A surface that mixes flexible lysines with exposed hydrophobic side chains poses a double problem: a binder has to accommodate the charges while covering the nonpolar patches between them. Here that surface belonged to a tyrosine--tRNA ligase SYY-like C-terminal domain-containing protein from Bacteroidota, and the binder was a 121-residue nanobody. All structures and outcomes below were predicted by computation, with none checked by experiment.

Target sequence: MNIEERDLLDIFEGVPQFDIAKSDLEPGIQIIDLLAQKSKVFQSNGEARRMLQSNAVSINKLKVTADKVLKLDDLIKGKYILVQKGKKNYFLLKVV

Starting nanobody: QVQLQESGGGLVQPGGSLRLSCAASGRISGVLSNSWFRQAPGKEREFVAVAIWFKGATFYADSVQGRFTVSRDDAKNTVYLQMNSLKPEDTAVYYCAIDLDDDSEVGHLYWGQGTQVTVSS

Structure prediction before any mutation:
Amino acid sequence: MNIEERDLLDIFEGVPQFDIAKSDLEPGIQIIDLLAQKSKVFQSNGEARRMLQSNAVSINKLKVTADKVLKLDDLIKGKYILVQKGKKNYFLLKVV
Amino acid sequence: QVQLQESGGGLVQPGGSLRLSCAASGRISGVLSNSWFRQAPGKEREFVAVAIWFKGATFYADSVQGRFTVSRDDAKNTVYLQMNSLKPEDTAVYYCAIDLDDDSEVGHLYWGQGTQVTVSS
Repeated sequence: MNIEERDLLDIFEGVPQFDIAKSDLEPGIQIIDLLAQKSKVFQSNGEARRMLQSNAVSINKLKVTADKVLKLDDLIKGKYILVQKGKKNYFLLKVV
Repeated sequence: QVQLQESGGGLVQPGGSLRLSCAASGRISGVLSNSWFRQAPGKEREFVAVAIWFKGATFYADSVQGRFTVSRDDAKNTVYLQMNSLKPEDTAVYYCAIDLDDDSEVGHLYWGQGTQVTVSS
């Protein structure tokens, strides 16, 4: 079994998922672009910036700031990003 | 004030098993998630596992998927990381972290101090 043939081993209901192109991550992507443009975790760049400035956003359970540039090294095992905004809103980004 | 105490680390041979415990004490007002991270010498801290209890979901780093399992004992305010089929690359300091449903609107991880796991012949 390889990772490309297997989407997720532990899928959970009620968590929105977004597909992210691998080509968008390869050169590095600004976190606001990832979360408000390439996905709809946030509805706008302004919303994303405000929540990042409030220290309310985590990537893979670690808090991040608006300066964060995400790269392939930030993936969980080369495929996934777990996003949390605030206390209870989780999103799964799947790199395709 | 919340305090986390990890235990259960030690020296184990390749292929062996360990169970780490993370006991929470103090003012516990609802655990939203439990996470495990690890840090090997000279490397950055890396994600190992998270259980998001109020969503009923778990995620594991691919390097540990199928070998590690998160569970909990609510009566003891304790979370466990069962580690099976251990490999030398699992050698690291393991940290537990929790989110609580407290007054903060932004979420805050409370961290333990870490427990050493060494997998070696």

Numbering is sequential along each chain and follows no antibody scheme. In the starting model, the first baseline, binder CDR2 residues I52, F54, A57 and F59 covered a patch including target F12, L82 and Y90. CDR3 aspartates paired with target K61, K87 and K88, while framework aromatics met target K61, L62 and I76.

The mutant L32I/I52L/A57K scored far below the baseline. Binder L32 had rested against target K87 and K88, I52 against Y90, and A57 against F12. The mutant could not be placed reliably, so no single mutation could be blamed.

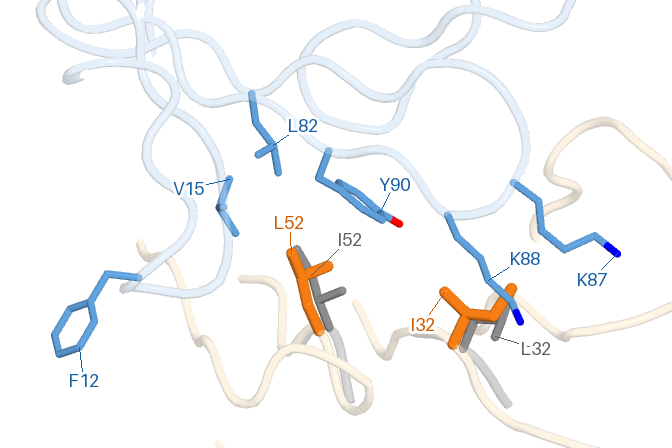
L32I and I52L near target K87, K88 and Y90, with old side chains in gray, new ones in orange and target residues in blue. Here and below, any dashes link polar atoms that lie close in one sampled model; the discussion ignores those that don't recur across predictions.

F54W/D102N/S104N was predicted to impair binding severely. Binder F54 had lain against target K88 and Y90, while D102 and S104 both engaged target K87. Extra ring bulk or loss of the D102 charge may have mattered, but the binding mode was too uncertain to tell.

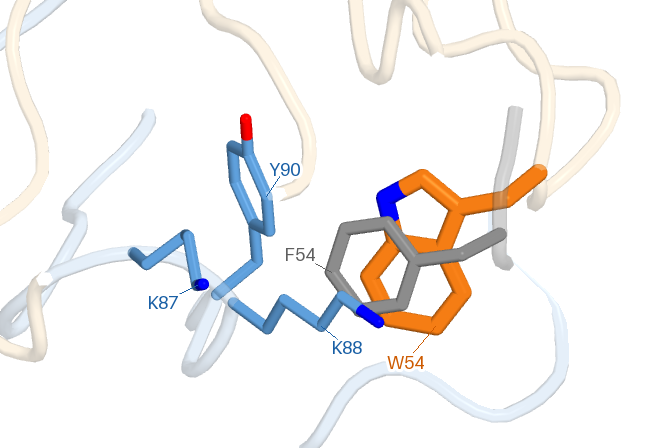
F54W beside target K87, K88 and Y90.

S33T/L109D was predicted to improve binding greatly and became the baseline. In CDR1, T33 kept the hydrogen bond to target K61 and, with its added methyl group, also packed against target Y90. In CDR3, D109 replaced a nonpolar contact with K61 by a salt bridge. Meanwhile binder D99 left target K61 and Q84 for K87. Both mutations plausibly suited their surroundings, though their shares could not be separated.

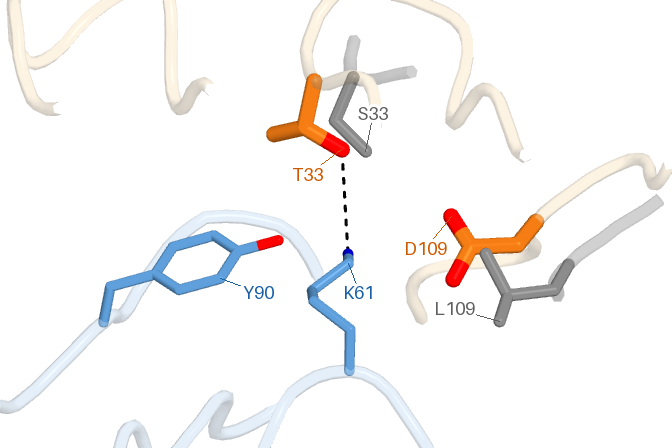
S33T and L109D with target K61 and Y90.

D99E/L100I/E105D, all in CDR3, underperformed badly in silico. The longer E99 reached target K61, Q84 and Y90 instead of K87, and binder positions 100 and 105 lost their backbone hydrogen bonds to K87. Binder D101 and D102 picked up that lysine, apparently without compensating for the disturbed loop.

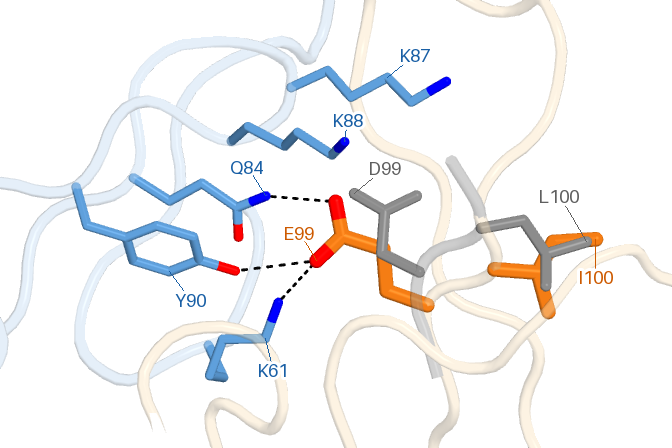
D99E and L100I among target K61, Q84, K87 and Y90.

G30N/T33D/K55L was predicted to be strongly deleterious. Binder position 30 had no stable contact before or after. D33 formed a salt bridge to target K61 and a hydrogen bond to Y90, while binder position 55 moved from target G14 to Y90. The nanobody shifted and lost main-chain hydrogen bonds to target G86 and K87, which may have outweighed the new polar contacts.

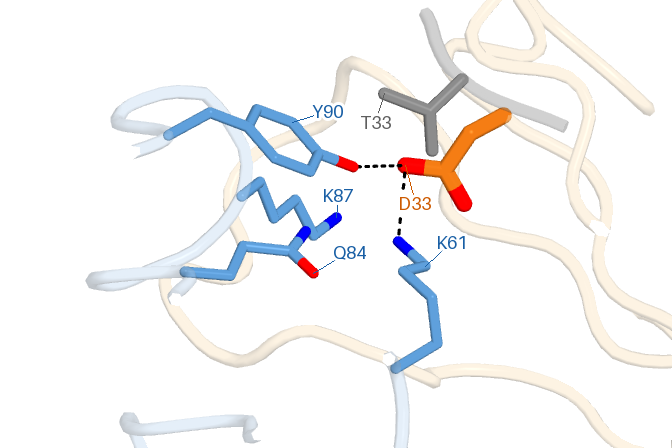
T33D with target K61, Q84, K87 and Y90.

With E105F/D109Q, the nanobody was predicted to bind much worse. F105 traded a main-chain hydrogen bond with target K87 for contact with target M51, and neutral Q109 only grazed K61. Binder D99 swung back from K87 to K61, suggesting that an acid at 109 had helped free it to serve K87.

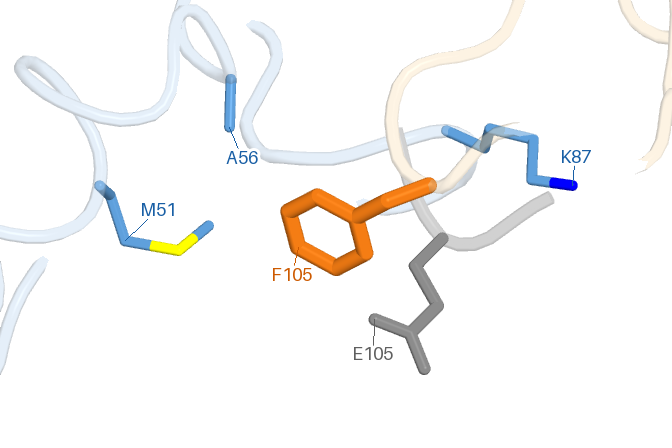
E105F near target M51, A56 and K87.

A57K/L100D also scored far below the baseline. In CDR2, K57 leaned on target V15, which alanine had only brushed, and D100 retained the backbone hydrogen bond to target K87. The salt bridge from binder D101 to target K88 disappeared, but the contacts did not readily explain so large a drop.

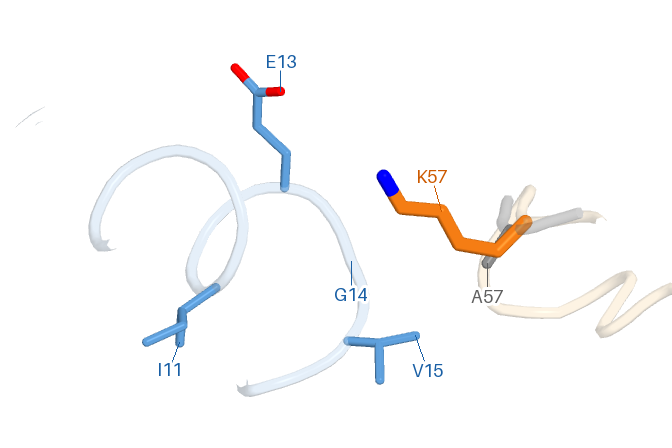
A57K beside target I11, E13, G14 and V15.

F54L/K55F/D101N was predicted to impair binding sharply. It removed the ring that had covered target K88 and Y90, the lysine next to target G14, and the charge paired with K88. No dependable complex emerged, so a weakened hold on K88 remained a conjecture.

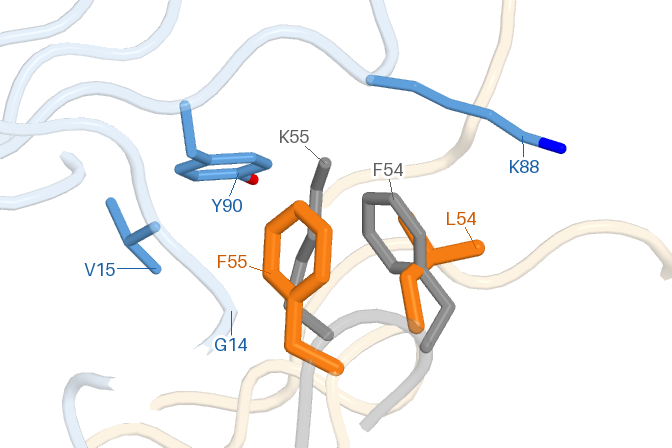
K55F and F54L laid onto the baseline pose, with target G14, V15, K88 and Y90.

D99E/E105R/V106I underperformed the baseline in silico. R105 preserved the main-chain bond to target K87 despite reversing the charge, and I106 stayed on target A56 while adding a backbone hydrogen bond to K63. However, E99 again abandoned K87 for target K61, Q84 and Y90, and binder G107 lost its bond to target G86. Both glutamate mutants shared these changes, hinting that the shorter aspartate fitted this loop better.

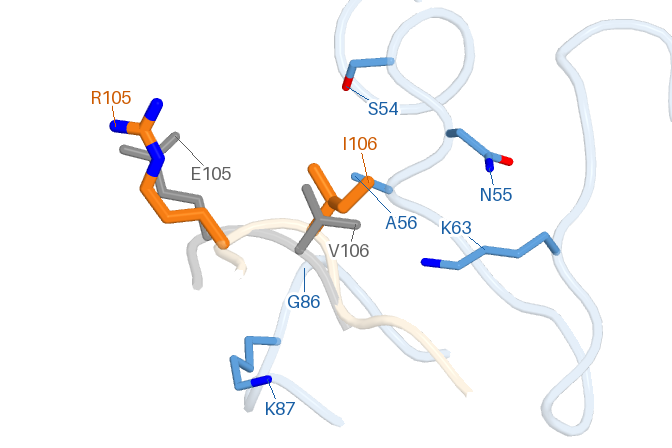
V106I and E105R with target A56, K63, G86 and K87.

L100P/G107D was predicted to be deleterious. P100 kept the backbone hydrogen bond to target K87. D107 gained a salt bridge to target K63 and contacts with Q84 and K87, but gave up glycine's backbone bonds to K63 and G86; binder D101 also released target K88. Glycine may have allowed a close main-chain approach worth more than the new ion pair.

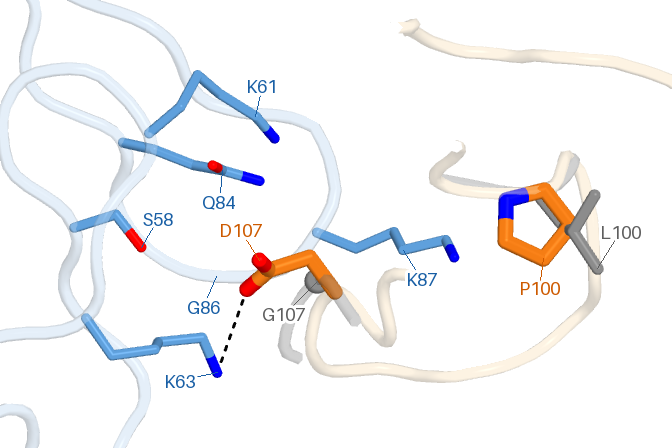
G107D and L100P among target K63, Q84, G86 and K87.

I52L/D109L was predicted to bind worse. L52 still met target Y90 but no longer L82, and restoring leucine at 109 reduced the salt bridge with target K61 to simple packing. Binder T33 also lost touch with Y90. The result was consistent with a preference for aspartate at 109, although the altered branching at 52 could have contributed.

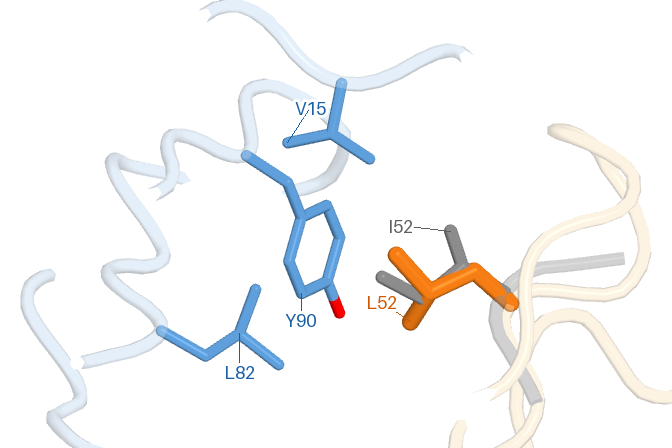
I52L beside target V15, L82 and Y90.

F54Y/F59L/L100I outperformed the baseline in silico, and all three mutations were carried forward. Y54 kept its ring against target K88 and Y90 and added a hydrogen bond to the K88 backbone, as its hydroxyl would allow. L59 stayed on target F12 but exchanged L82 and L92 for D10, I76 and Y80. I100 maintained the backbone bond to target K87. Binder V50 and A57 now reached target L82 and F12, respectively, so the smaller leucine may have let CDR2 settle more closely, though no mutation was tested alone.

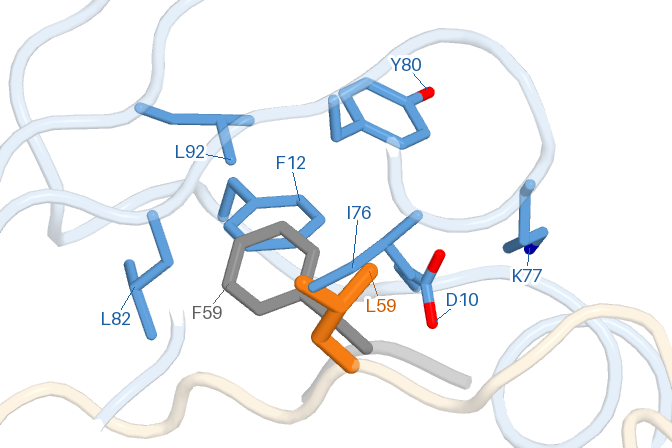
F59L among target D10, F12, I76, Y80, L82 and L92.

Against this new baseline, D99S/D102Q was predicted to be highly deleterious. Both aspartates had formed salt bridges with target K87, and neither neutral replacement held a lasting contact. Binder D101 took up K87, but backbone bonds from I100 to target K87 and from G107 to target G86 vanished. The acids therefore seemed to help position the loop as well as pair with the charge.

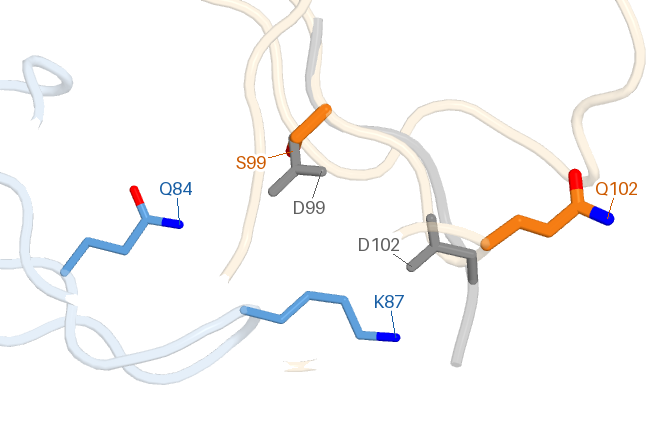
D99S and D102Q with target Q84 and K87.

A57F/L59R/E105Y scored far below the baseline. Binder A57 and L59 had shared target F12, and E105 had bonded to the main chain of target K87. The mutant had no trustworthy placement; added bulk and a positive charge on a largely nonpolar patch were possible causes.

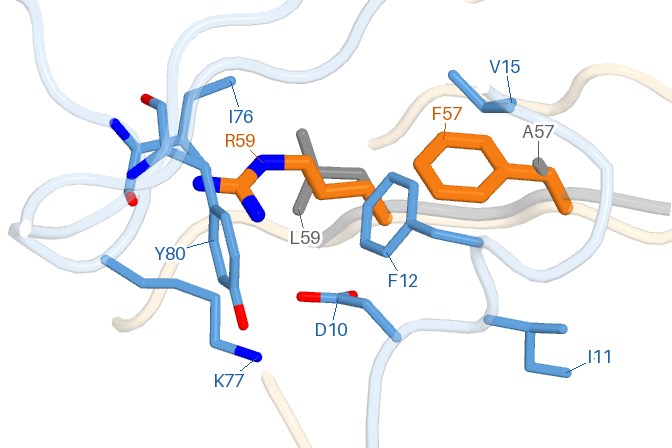
L59R and A57F laid onto the baseline pose, near target D10, F12, I76 and Y80.

Binding was predicted to be much worse with S35T/L59Q/D109E. T35 still touched target K61 and E109 still formed a salt bridge to it. Q59 retained target F12 and I76 but lost D10 and Y80, while binder K55 and A57 lost their packing on target V15 and F12. The visible losses thus lay in CDR2, suggesting that a polar amide substituted poorly for leucine.

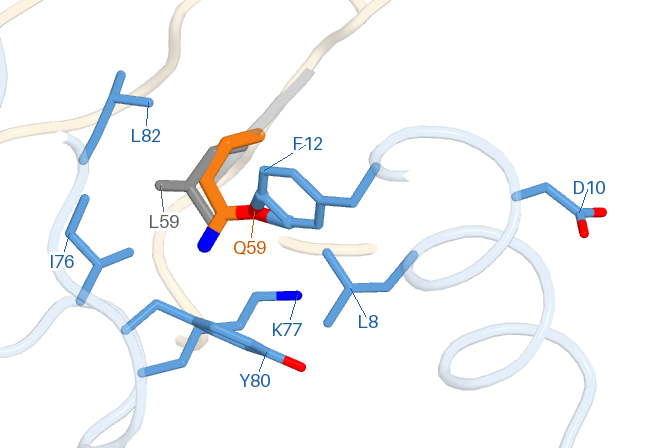
L59Q with target D10, F12, I76 and Y80.

L32Y/V50T underperformed by a wide margin in silico. Y32 remained against target K88, whereas T50 kept target K61 but lost L82. The nanobody changed position, parting binder I52 from L82, T33 from Y90 and F47 from I76. Threonine resembles valine in shape, so its hydroxyl may have been unwelcome beside the target leucine, although the larger residue at 32 could also have driven the shift.

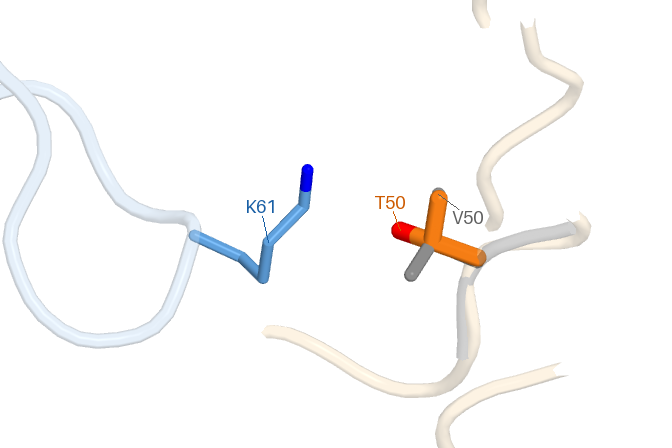
V50T beside target K61, with the old binder laid onto the new pose.

I52V/G56V/D101F was predicted to impair binding greatly. It shortened a side chain that had spanned target L82 and Y90, enlarged a glycine at the edge of target I11, and removed the acid paired with target K88. Without a credible model of the complex, these possible costs could not be distinguished.

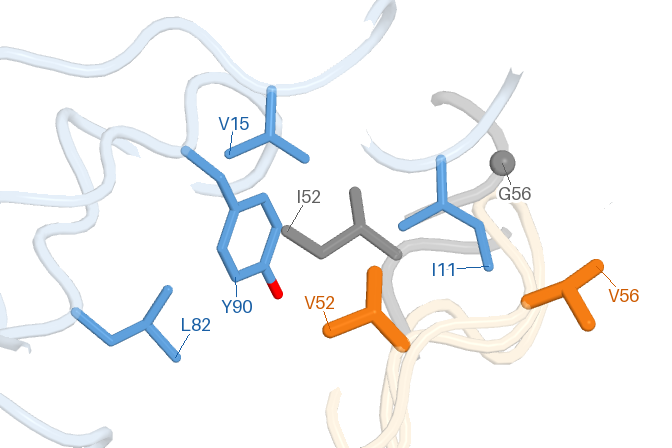
I52V and G56V near target I11, V15, L82 and Y90.

The best design overall carried S33T, F54Y, F59L, L100I and L109D. It was predicted to bind far better than the starting nanobody, with a confidently modelled interface.

Final nanobody: QVQLQESGGGLVQPGGSLRLSCAASGRISGVLTNSWFRQAPGKEREFVAVAIWYKGATLYADSVQGRFTVSRDDAKNTVYLQMNSLKPEDTAVYYCAIDIDDDSEVGHDYWGQGTQVTVSS

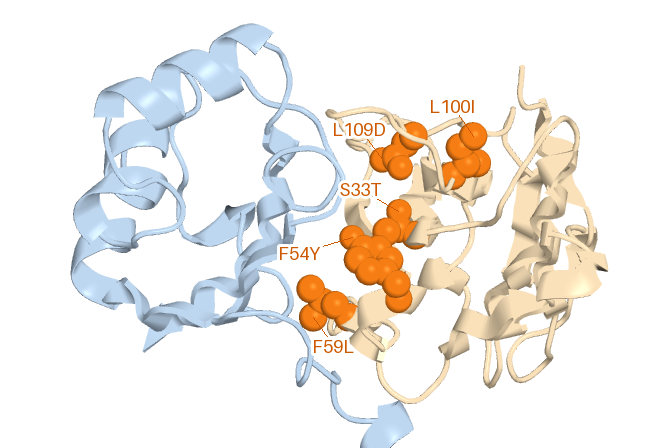
The final complex, with the target in pale blue, the binder in pale orange and side chains that differ from the start as orange spheres.

Taken together, the predictions favored short acids placed precisely against the target's lysines: binder D109 for K61, D99 and D102 for K87, and D101 for K88. They also favored a CDR3 backbone able to hydrogen-bond to target K63, G86 and K87, with glycine at binder position 107. Mutants that neutralized these acids or lengthened them to glutamate scored lower, as did those adding aspartate at 33, 100 or 107, so negative charge alone was not enough.

Over target F12, L82 and Y90, the predictions favored compact nonpolar side chains, namely binder V50, I52, A57 and L59, flanked by T33 and Y54, which combined packing with a hydrogen bond. Framework F37, F47 and W111 completed the interface but were never varied. Because every mutant combined mutations, these preferences remained inferences. On that basis, the changes to avoid were polar or charged residues at binder positions 50 and 59, large ones at 57, and new side-chain contacts gained at the expense of the CDR3 backbone bonds.